The binder, a nanobody, covers a patch of strands, the loops around them and the edge of a helix on a DUF4258 domain-containing protein from Streptosporangiales. All structures and binding effects described here are computed, and none is measured.

Target sequence: MSKPYPIVELPLDWDEANLDHAQRHGVTRDEIEQVVRNEPDVQQSRNRDGEAIPDHYLLVGSTDEGRRVTVVVLYPVTKLRDWGEYELEIARPITAYDTPKGRR

Starting nanobody: EVQLVESGGGVVQPGGSLRLSCAASGFTLSFYDMYWYRQAAGIERELIAAIFSRGTTHYVDSVKGRFTISRDNSENTMYLQMNSLRAEDTGLYYCARVEDPGPEIGREEDIDSWGQGTLVTVSS

Backbone model:
């Protein structure tokens, strides 16, 4: 199986609680959304023993300009749409940064 | 400006309970992934529990079912409730703020702020 995790797609869950924080390393909301739509590599976070961390994922990919970016998301976040008639599972950005610059 | 201050450590008998606090200042605690670490004498500091910014949690196997991480966002404080304490739980307990999570959680290189630590001694 080439992708054991769901594909994260737009739209993302943005509100005032995460908007500024997710952009604090200079990766803009627009760049984060570019990474999501550019078919990023999806990695589920793990602990030291290799156990998967529920709902905590890294999206590793590129902006349209080729900037290599890692976006950290919580997924899924369930949103109710249309007066509660639909449940939508979307990703919520926590932070984004240039894909590891490798300070040791 | 960013500070983390642990409290609540002490001496307790096996089977007892303690509640640790981590008071945060200079930032909004719920915007960050936050960890508790433990360091026993002669051993590397190890991750024991995490609370992620959305509020989901993770525990290492040695503390699952005995420890509960939580937070109170109105007080900007994280907690570790420790029940059924054992001698091997003795150590210095640190809270930590995660700078940029990588694919493996718990790496100290991902931490940008540490508390001073609070000592827990479990002895009969």

Residues are numbered sequentially along each chain, not by an antibody scheme. Of the nanobody's three binding loops, CDR1 lies against target His21, CDR2 covers target Ile53 and Leu74, and CDR3 runs from target Arg24 across the strands to target Arg46. Each variant is compared with its parent, the best design up to that point.

The first variant is Asp100Lys in CDR3, where the aspartate hydrogen-bonds to target His25 and rests against both that residue and Tyr97. The change is a large predicted gain for binding, and the variant becomes the parent. Lysine lies against the same two rings without the hydrogen bond. The contacts do not explain so large an effect, although the site may disfavor a negative charge.

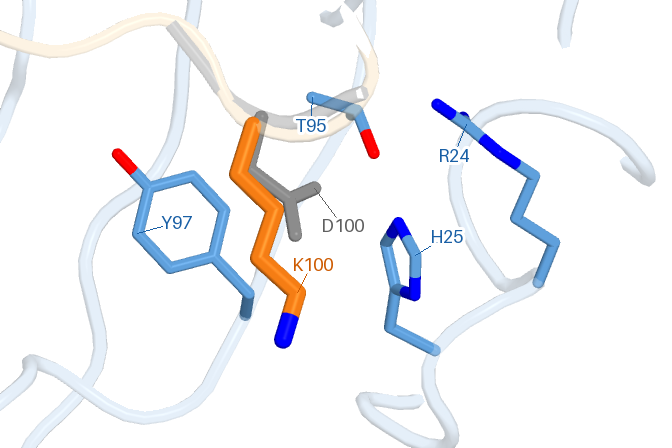
Asp100Lys beside target Arg24, His25 and Tyr97, with the old side chain gray, the new one orange and target residues blue. Only one of the repeated predictions is pictured each time, with dashes for its possible hydrogen bonds; a bond that most other predictions lack is treated as absent in the text.

Glu99Asp shortens the neighboring acid, which forms a salt bridge with target Arg24 and a hydrogen bond with target His25. The predicted consequence for complex formation is a gain, and the change is carried forward. Aspartate keeps both bonds and, relative to its parent, trades packing on His25 for a backbone hydrogen bond to Arg24. The shorter side chain probably draws the loop closer.

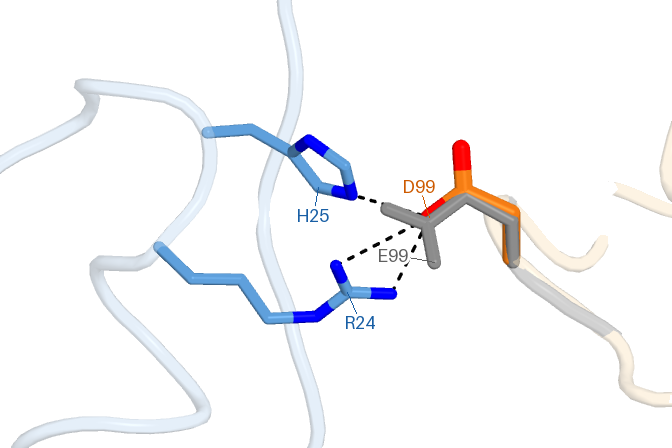
Glu99Asp with target Arg24 and His25.

Gly102Pro replaces a CDR3 glycine that only grazes target Ser45, Leu58, Tyr97 and Arg103. Predicted binding deteriorates sharply, so the parent stays. The nanobody shifts on the target, and proline finds no lasting contact. The loop may need a very small residue here, or a backbone shape that proline cannot adopt.

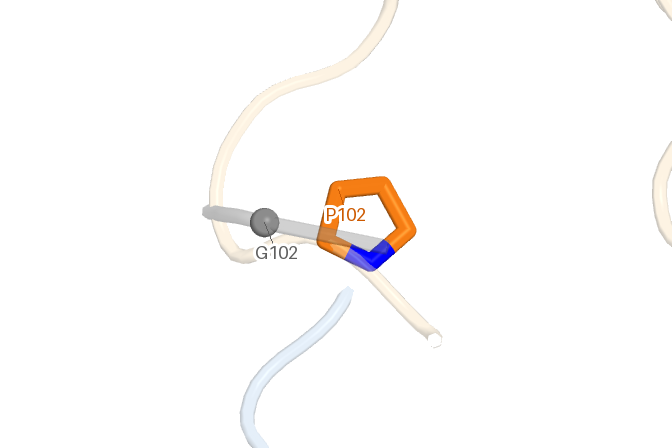
Gly102Pro, with the parent laid onto the variant's pose.

His58Lys alters a CDR2 residue that sits against target Asn47 and Ile53. This is a predicted loss for binding and is not kept. Lysine still reaches Ile53 but leaves Asn47, which suggests that a compact ring bridges the two better than a flexible chain.

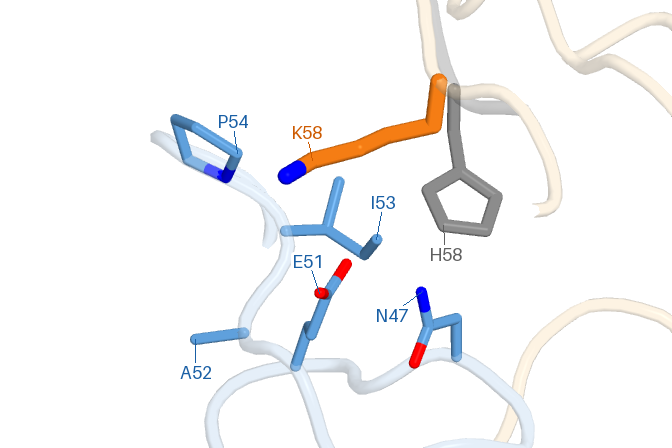
His58Lys near target Asn47, Glu51 and Ile53.

Phe52His+Glu104Gly changes a CDR2 ring lying on target Ile53 and His56, and a CDR3 acid lying along target Arg48. The computed effect on complex formation is a large loss. No reliable arrangement of the complex emerges, so the cause is uncertain: a more polar ring, a looser CDR3 or both could be responsible.

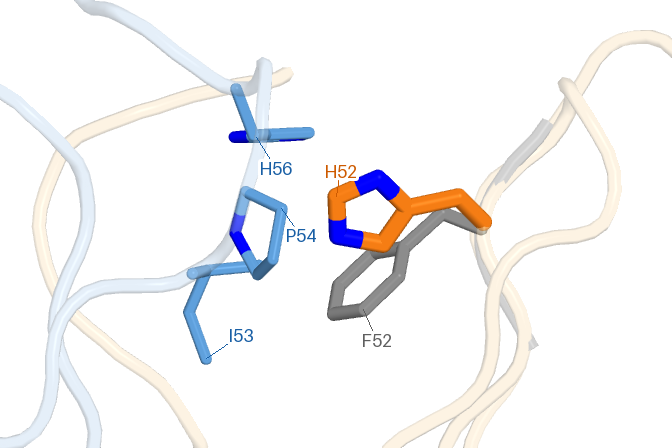
Phe52His near target Ile53 and His56, with the variant laid onto the parent's pose.

Lys100Glu reverses the charge of the side chain resting on target His25 and Tyr97. Modelled binding falls below that of the parent, and lysine is retained. Glutamate touches the same two rings, while binder Tyr32 loses contact with target Arg24. Both acids tried at this position fare worse than lysine, which points to charge more than length.

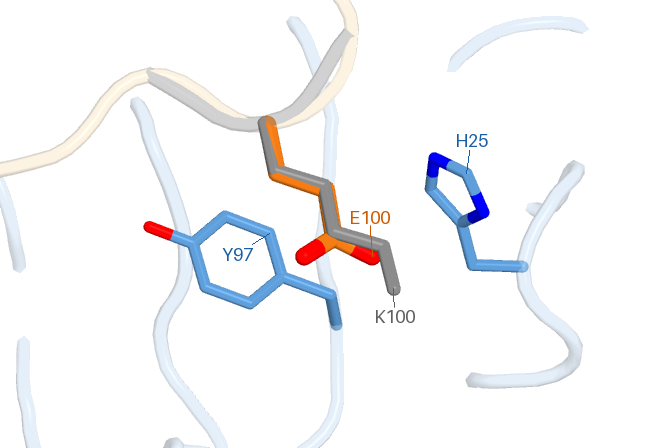
Lys100Glu with target His25 and Tyr97.

Tyr32Leu removes a CDR1 ring that, in the parent, leans on target His21 and Arg24. The prediction is a loss for binding. Leucine makes no persistent contact, and binder Phe31 loses its backbone hydrogen bond to His21. A branched aliphatic side chain may seat this stretch of CDR1 less well.

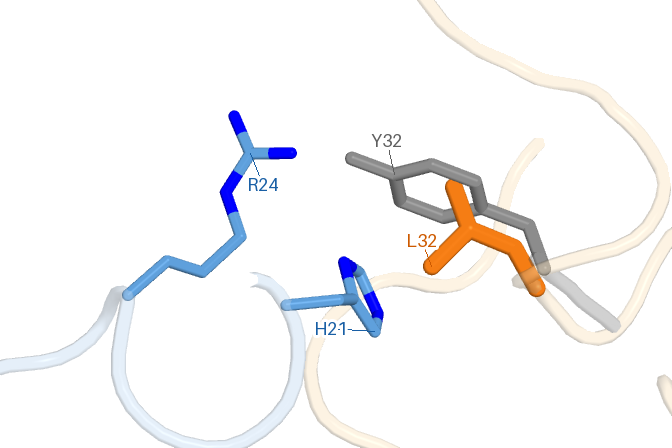
Tyr32Leu with target His21 and Arg24.

Tyr32Asn+Gly102Ser replaces the same tyrosine together with the glycine that skims the target strands. The expected consequence for complex formation is little difference, and the parent stands. Asparagine brushes target His21 and Arg24, and serine brushes target Leu58, Tyr97 and Arg103. Unless the two effects cancel, binder position 32 can do without a ring and position 102 accepts a small side chain.

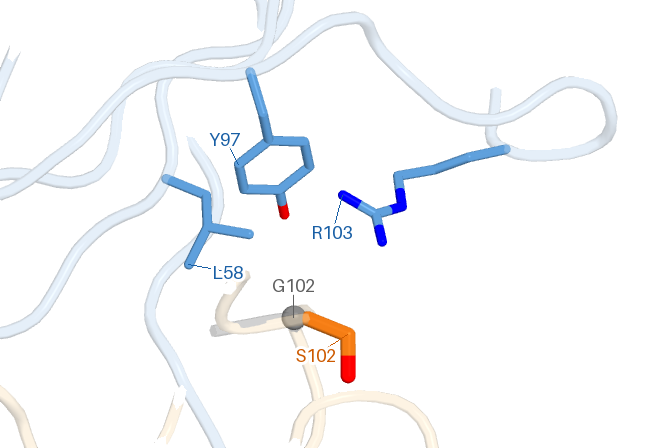
Gly102Ser with target Leu58, Tyr97 and Arg103.

Asp33Leu+Glu104Val makes two acids hydrophobic, the first hydrogen-bonded to target His56 and the second in contact with target Arg48. Predicted binding weakens relative to the parent. Valine maintains the Arg48 contact, whereas leucine has no stable partner. The missing hydrogen bond is a plausible cause, though the two changes are not tested apart.

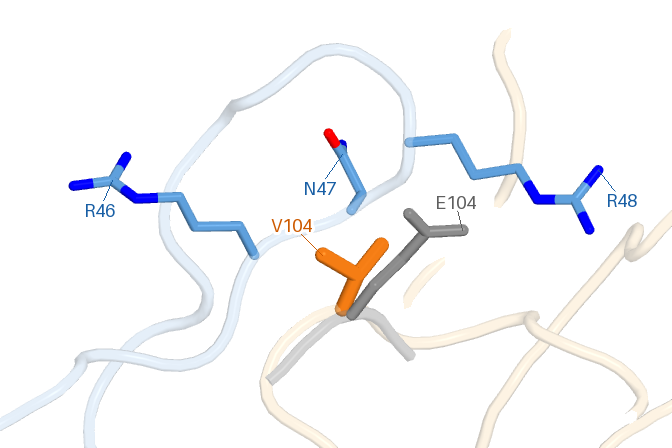
Glu104Val with target Arg46, Asn47 and Arg48.

Pro101Val alters a CDR3 residue that sits on target Val72 and makes a backbone hydrogen bond to target Tyr97. It amounts to a large predicted loss. Valine preserves both interactions, and although binder Tyr32 slips off target Arg24, the contacts hardly account for the size of the effect. Proline's ring may serve to hold the loop in shape.

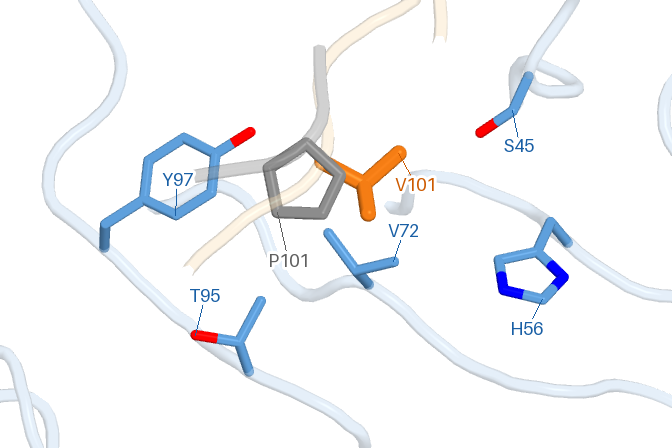
Pro101Val among target His56, Val72 and Tyr97.

Pro101Tyr puts an aromatic side chain in place of the same proline over target Val72. For complex formation, the computed result is a large loss. The variant has no dependable placement on the target, perhaps because tyrosine adds bulk as well as freeing the backbone.

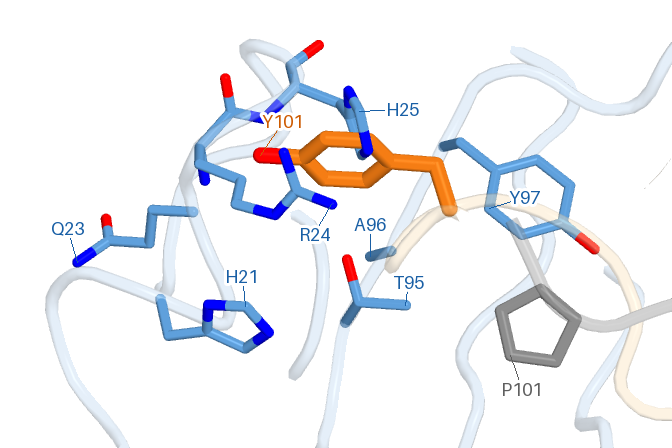
Pro101Tyr near target His25, Thr95 and Tyr97, with the variant laid onto the parent's pose.

Arg54Lys+Pro103Leu changes a CDR2 arginine that touches target Leu74, and a CDR3 proline that touches target Leu58 and Arg103 and pairs its backbone with that of target Arg46. Binding is predicted to deteriorate. Lysine keeps the Leu74 contact, while leucine keeps the backbone bond but lies against target Gln43 instead. That altered packing may be the cost, but either change could contribute.

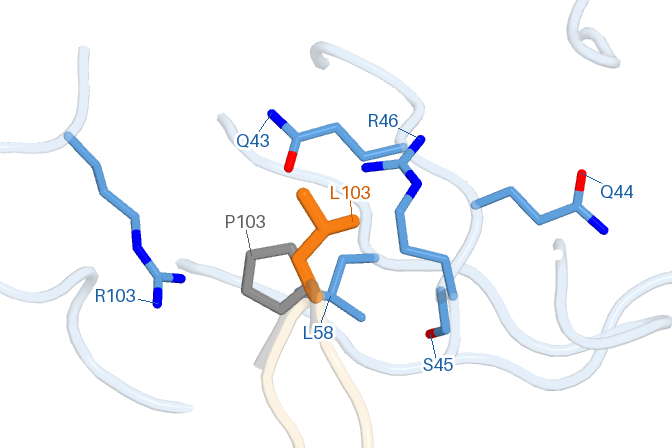
Pro103Leu with target Gln43, Arg46, Leu58 and Arg103.

Phe31Leu+Arg54Trp replaces the same arginine over target Leu74, along with a CDR1 residue that holds target His21 through packing and a backbone hydrogen bond. The pair is a predicted gain for binding, and this variant becomes the parent. Leucine preserves both His21 interactions, and tryptophan spreads across target Asp55, His56, Leu74 and Ile94. A broad ring covering this partly hydrophobic patch is the likely benefit, although no variant isolates it.

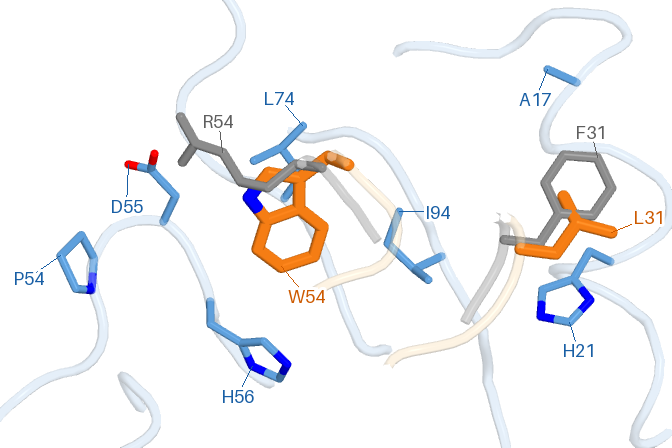
Phe31Leu+Arg54Trp with target His21, Asp55, His56, Leu74 and Ile94.

Leu31Arg places a charge where leucine rests on target His21. The modelled effect on complex formation is negligible, so leucine stays. Arginine retains the His21 interactions and adds a hydrogen bond to the backbone of target Ala17, while binder Lys64 gains a salt bridge with target Glu51. Such polar bonds may only repay the cost of displacing water.

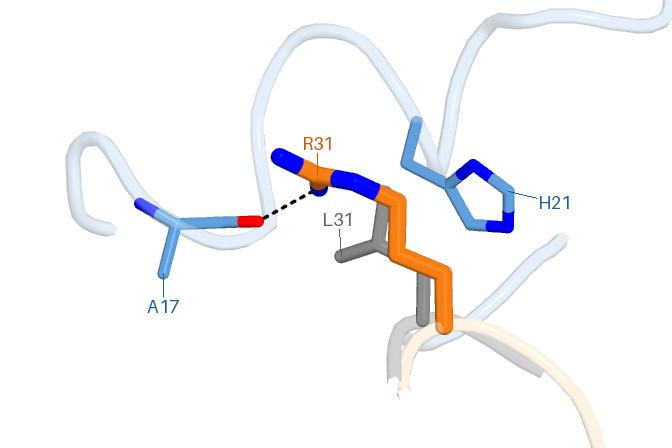
Leu31Arg with target Ala17 and His21.

Gly102Phe introduces a large ring where glycine lightly touches target Ser45, Leu58, Tyr97 and Arg103. Predicted binding drops far below that of the parent. The complex cannot be modelled with confidence, but the result fits a tight space with room for glycine or serine and little more.

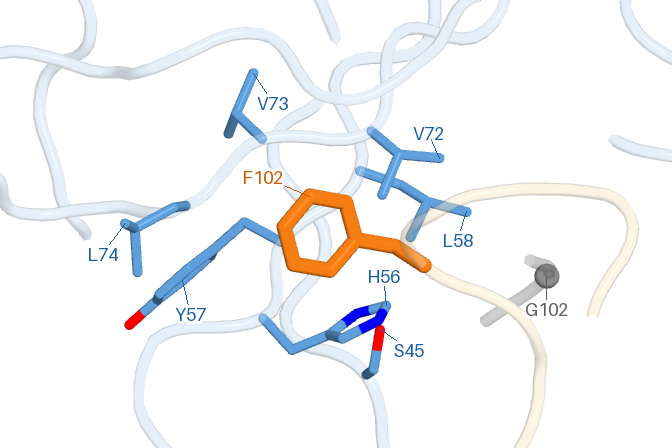
Gly102Phe near target Ser45, Leu58 and Val72, with the variant laid onto the parent's pose.

Trp54Leu+Ile105Asn changes the tryptophan on the target's Leu74 patch and a CDR3 isoleucine that lies against target Asn47 and Ile53, its backbone bonded to target Arg46. Together they are a large predicted loss. Leucine holds target Leu74 and Ile94 but gives up Asp55 and His56, and asparagine keeps only the backbone bond. A new salt bridge from binder Glu104 to target Arg48 apparently cannot offset thinner packing at two sites.

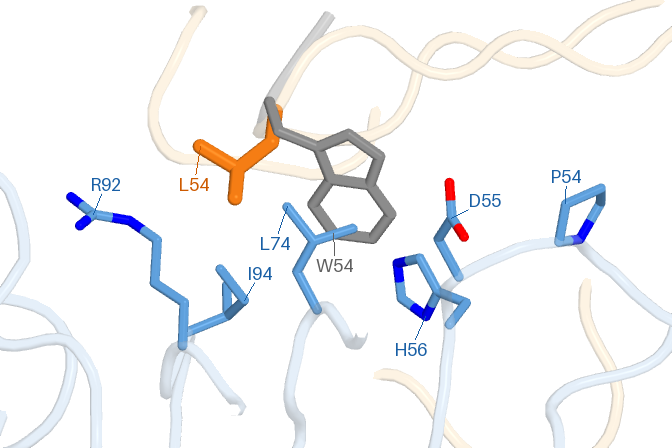
Trp54Leu with target Asp55, His56, Leu74 and Ile94.

Pro101Gln substitutes a polar chain for the proline that meets target Val72 and Tyr97. The predicted consequence for the complex is a large loss, with no trustworthy pose to inspect. Branched, aromatic and polar replacements all fare poorly, which suggests that the constraint of proline itself matters.

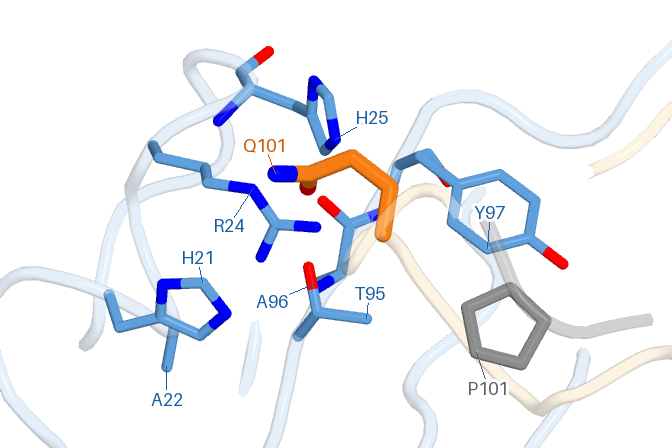
Pro101Gln near target His25, Thr95 and Tyr97, with the variant laid onto the parent's pose.

The best design of the series is Phe31Leu+Arg54Trp+Glu99Asp+Asp100Lys. It is predicted to bind far better than the starting nanobody, and its interface is modelled with confidence.

Final sequence: EVQLVESGGGVVQPGGSLRLSCAASGFTLSLYDMYWYRQAAGIERELIAAIFSWGTTHYVDSVKGRFTISRDNSENTMYLQMNSLRAEDTGLYYCARVDKPGPEIGREEDIDSWGQGTLVTVSS

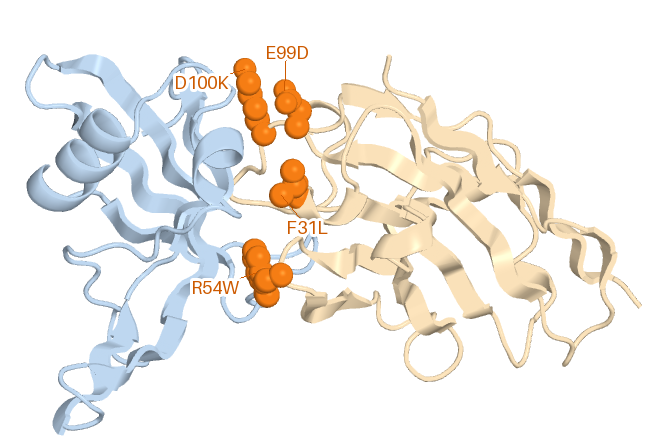
The final complex, with the target pale blue, the binder pale orange and the side chains that differ from the start as orange spheres.

For this target, the predictions favor a CDR3 with a short acid at position 99 for target Arg24 and His25, and lysine rather than an acid at 100. They favor proline at 101 and a residue as small as glycine or serine at 102. Binder Pro103 and Ile105 pair with the backbone of target Arg46 and appear worth keeping, though each is changed only alongside another residue.

In CDR2, the favored side chains are rings: histidine at 58 and, on the evidence of paired changes, phenylalanine at 52 and tryptophan at 54. In CDR1, position 31 accepts leucine or arginine beside target His21, while Tyr32 and probably Asp33 are preferable to leucine. The changes the predictions most discourage are replacing binder Pro101, putting proline or a bulky ring at 102, and combining substitutions that strip hydrophobic packing from around target Ile53 and His56.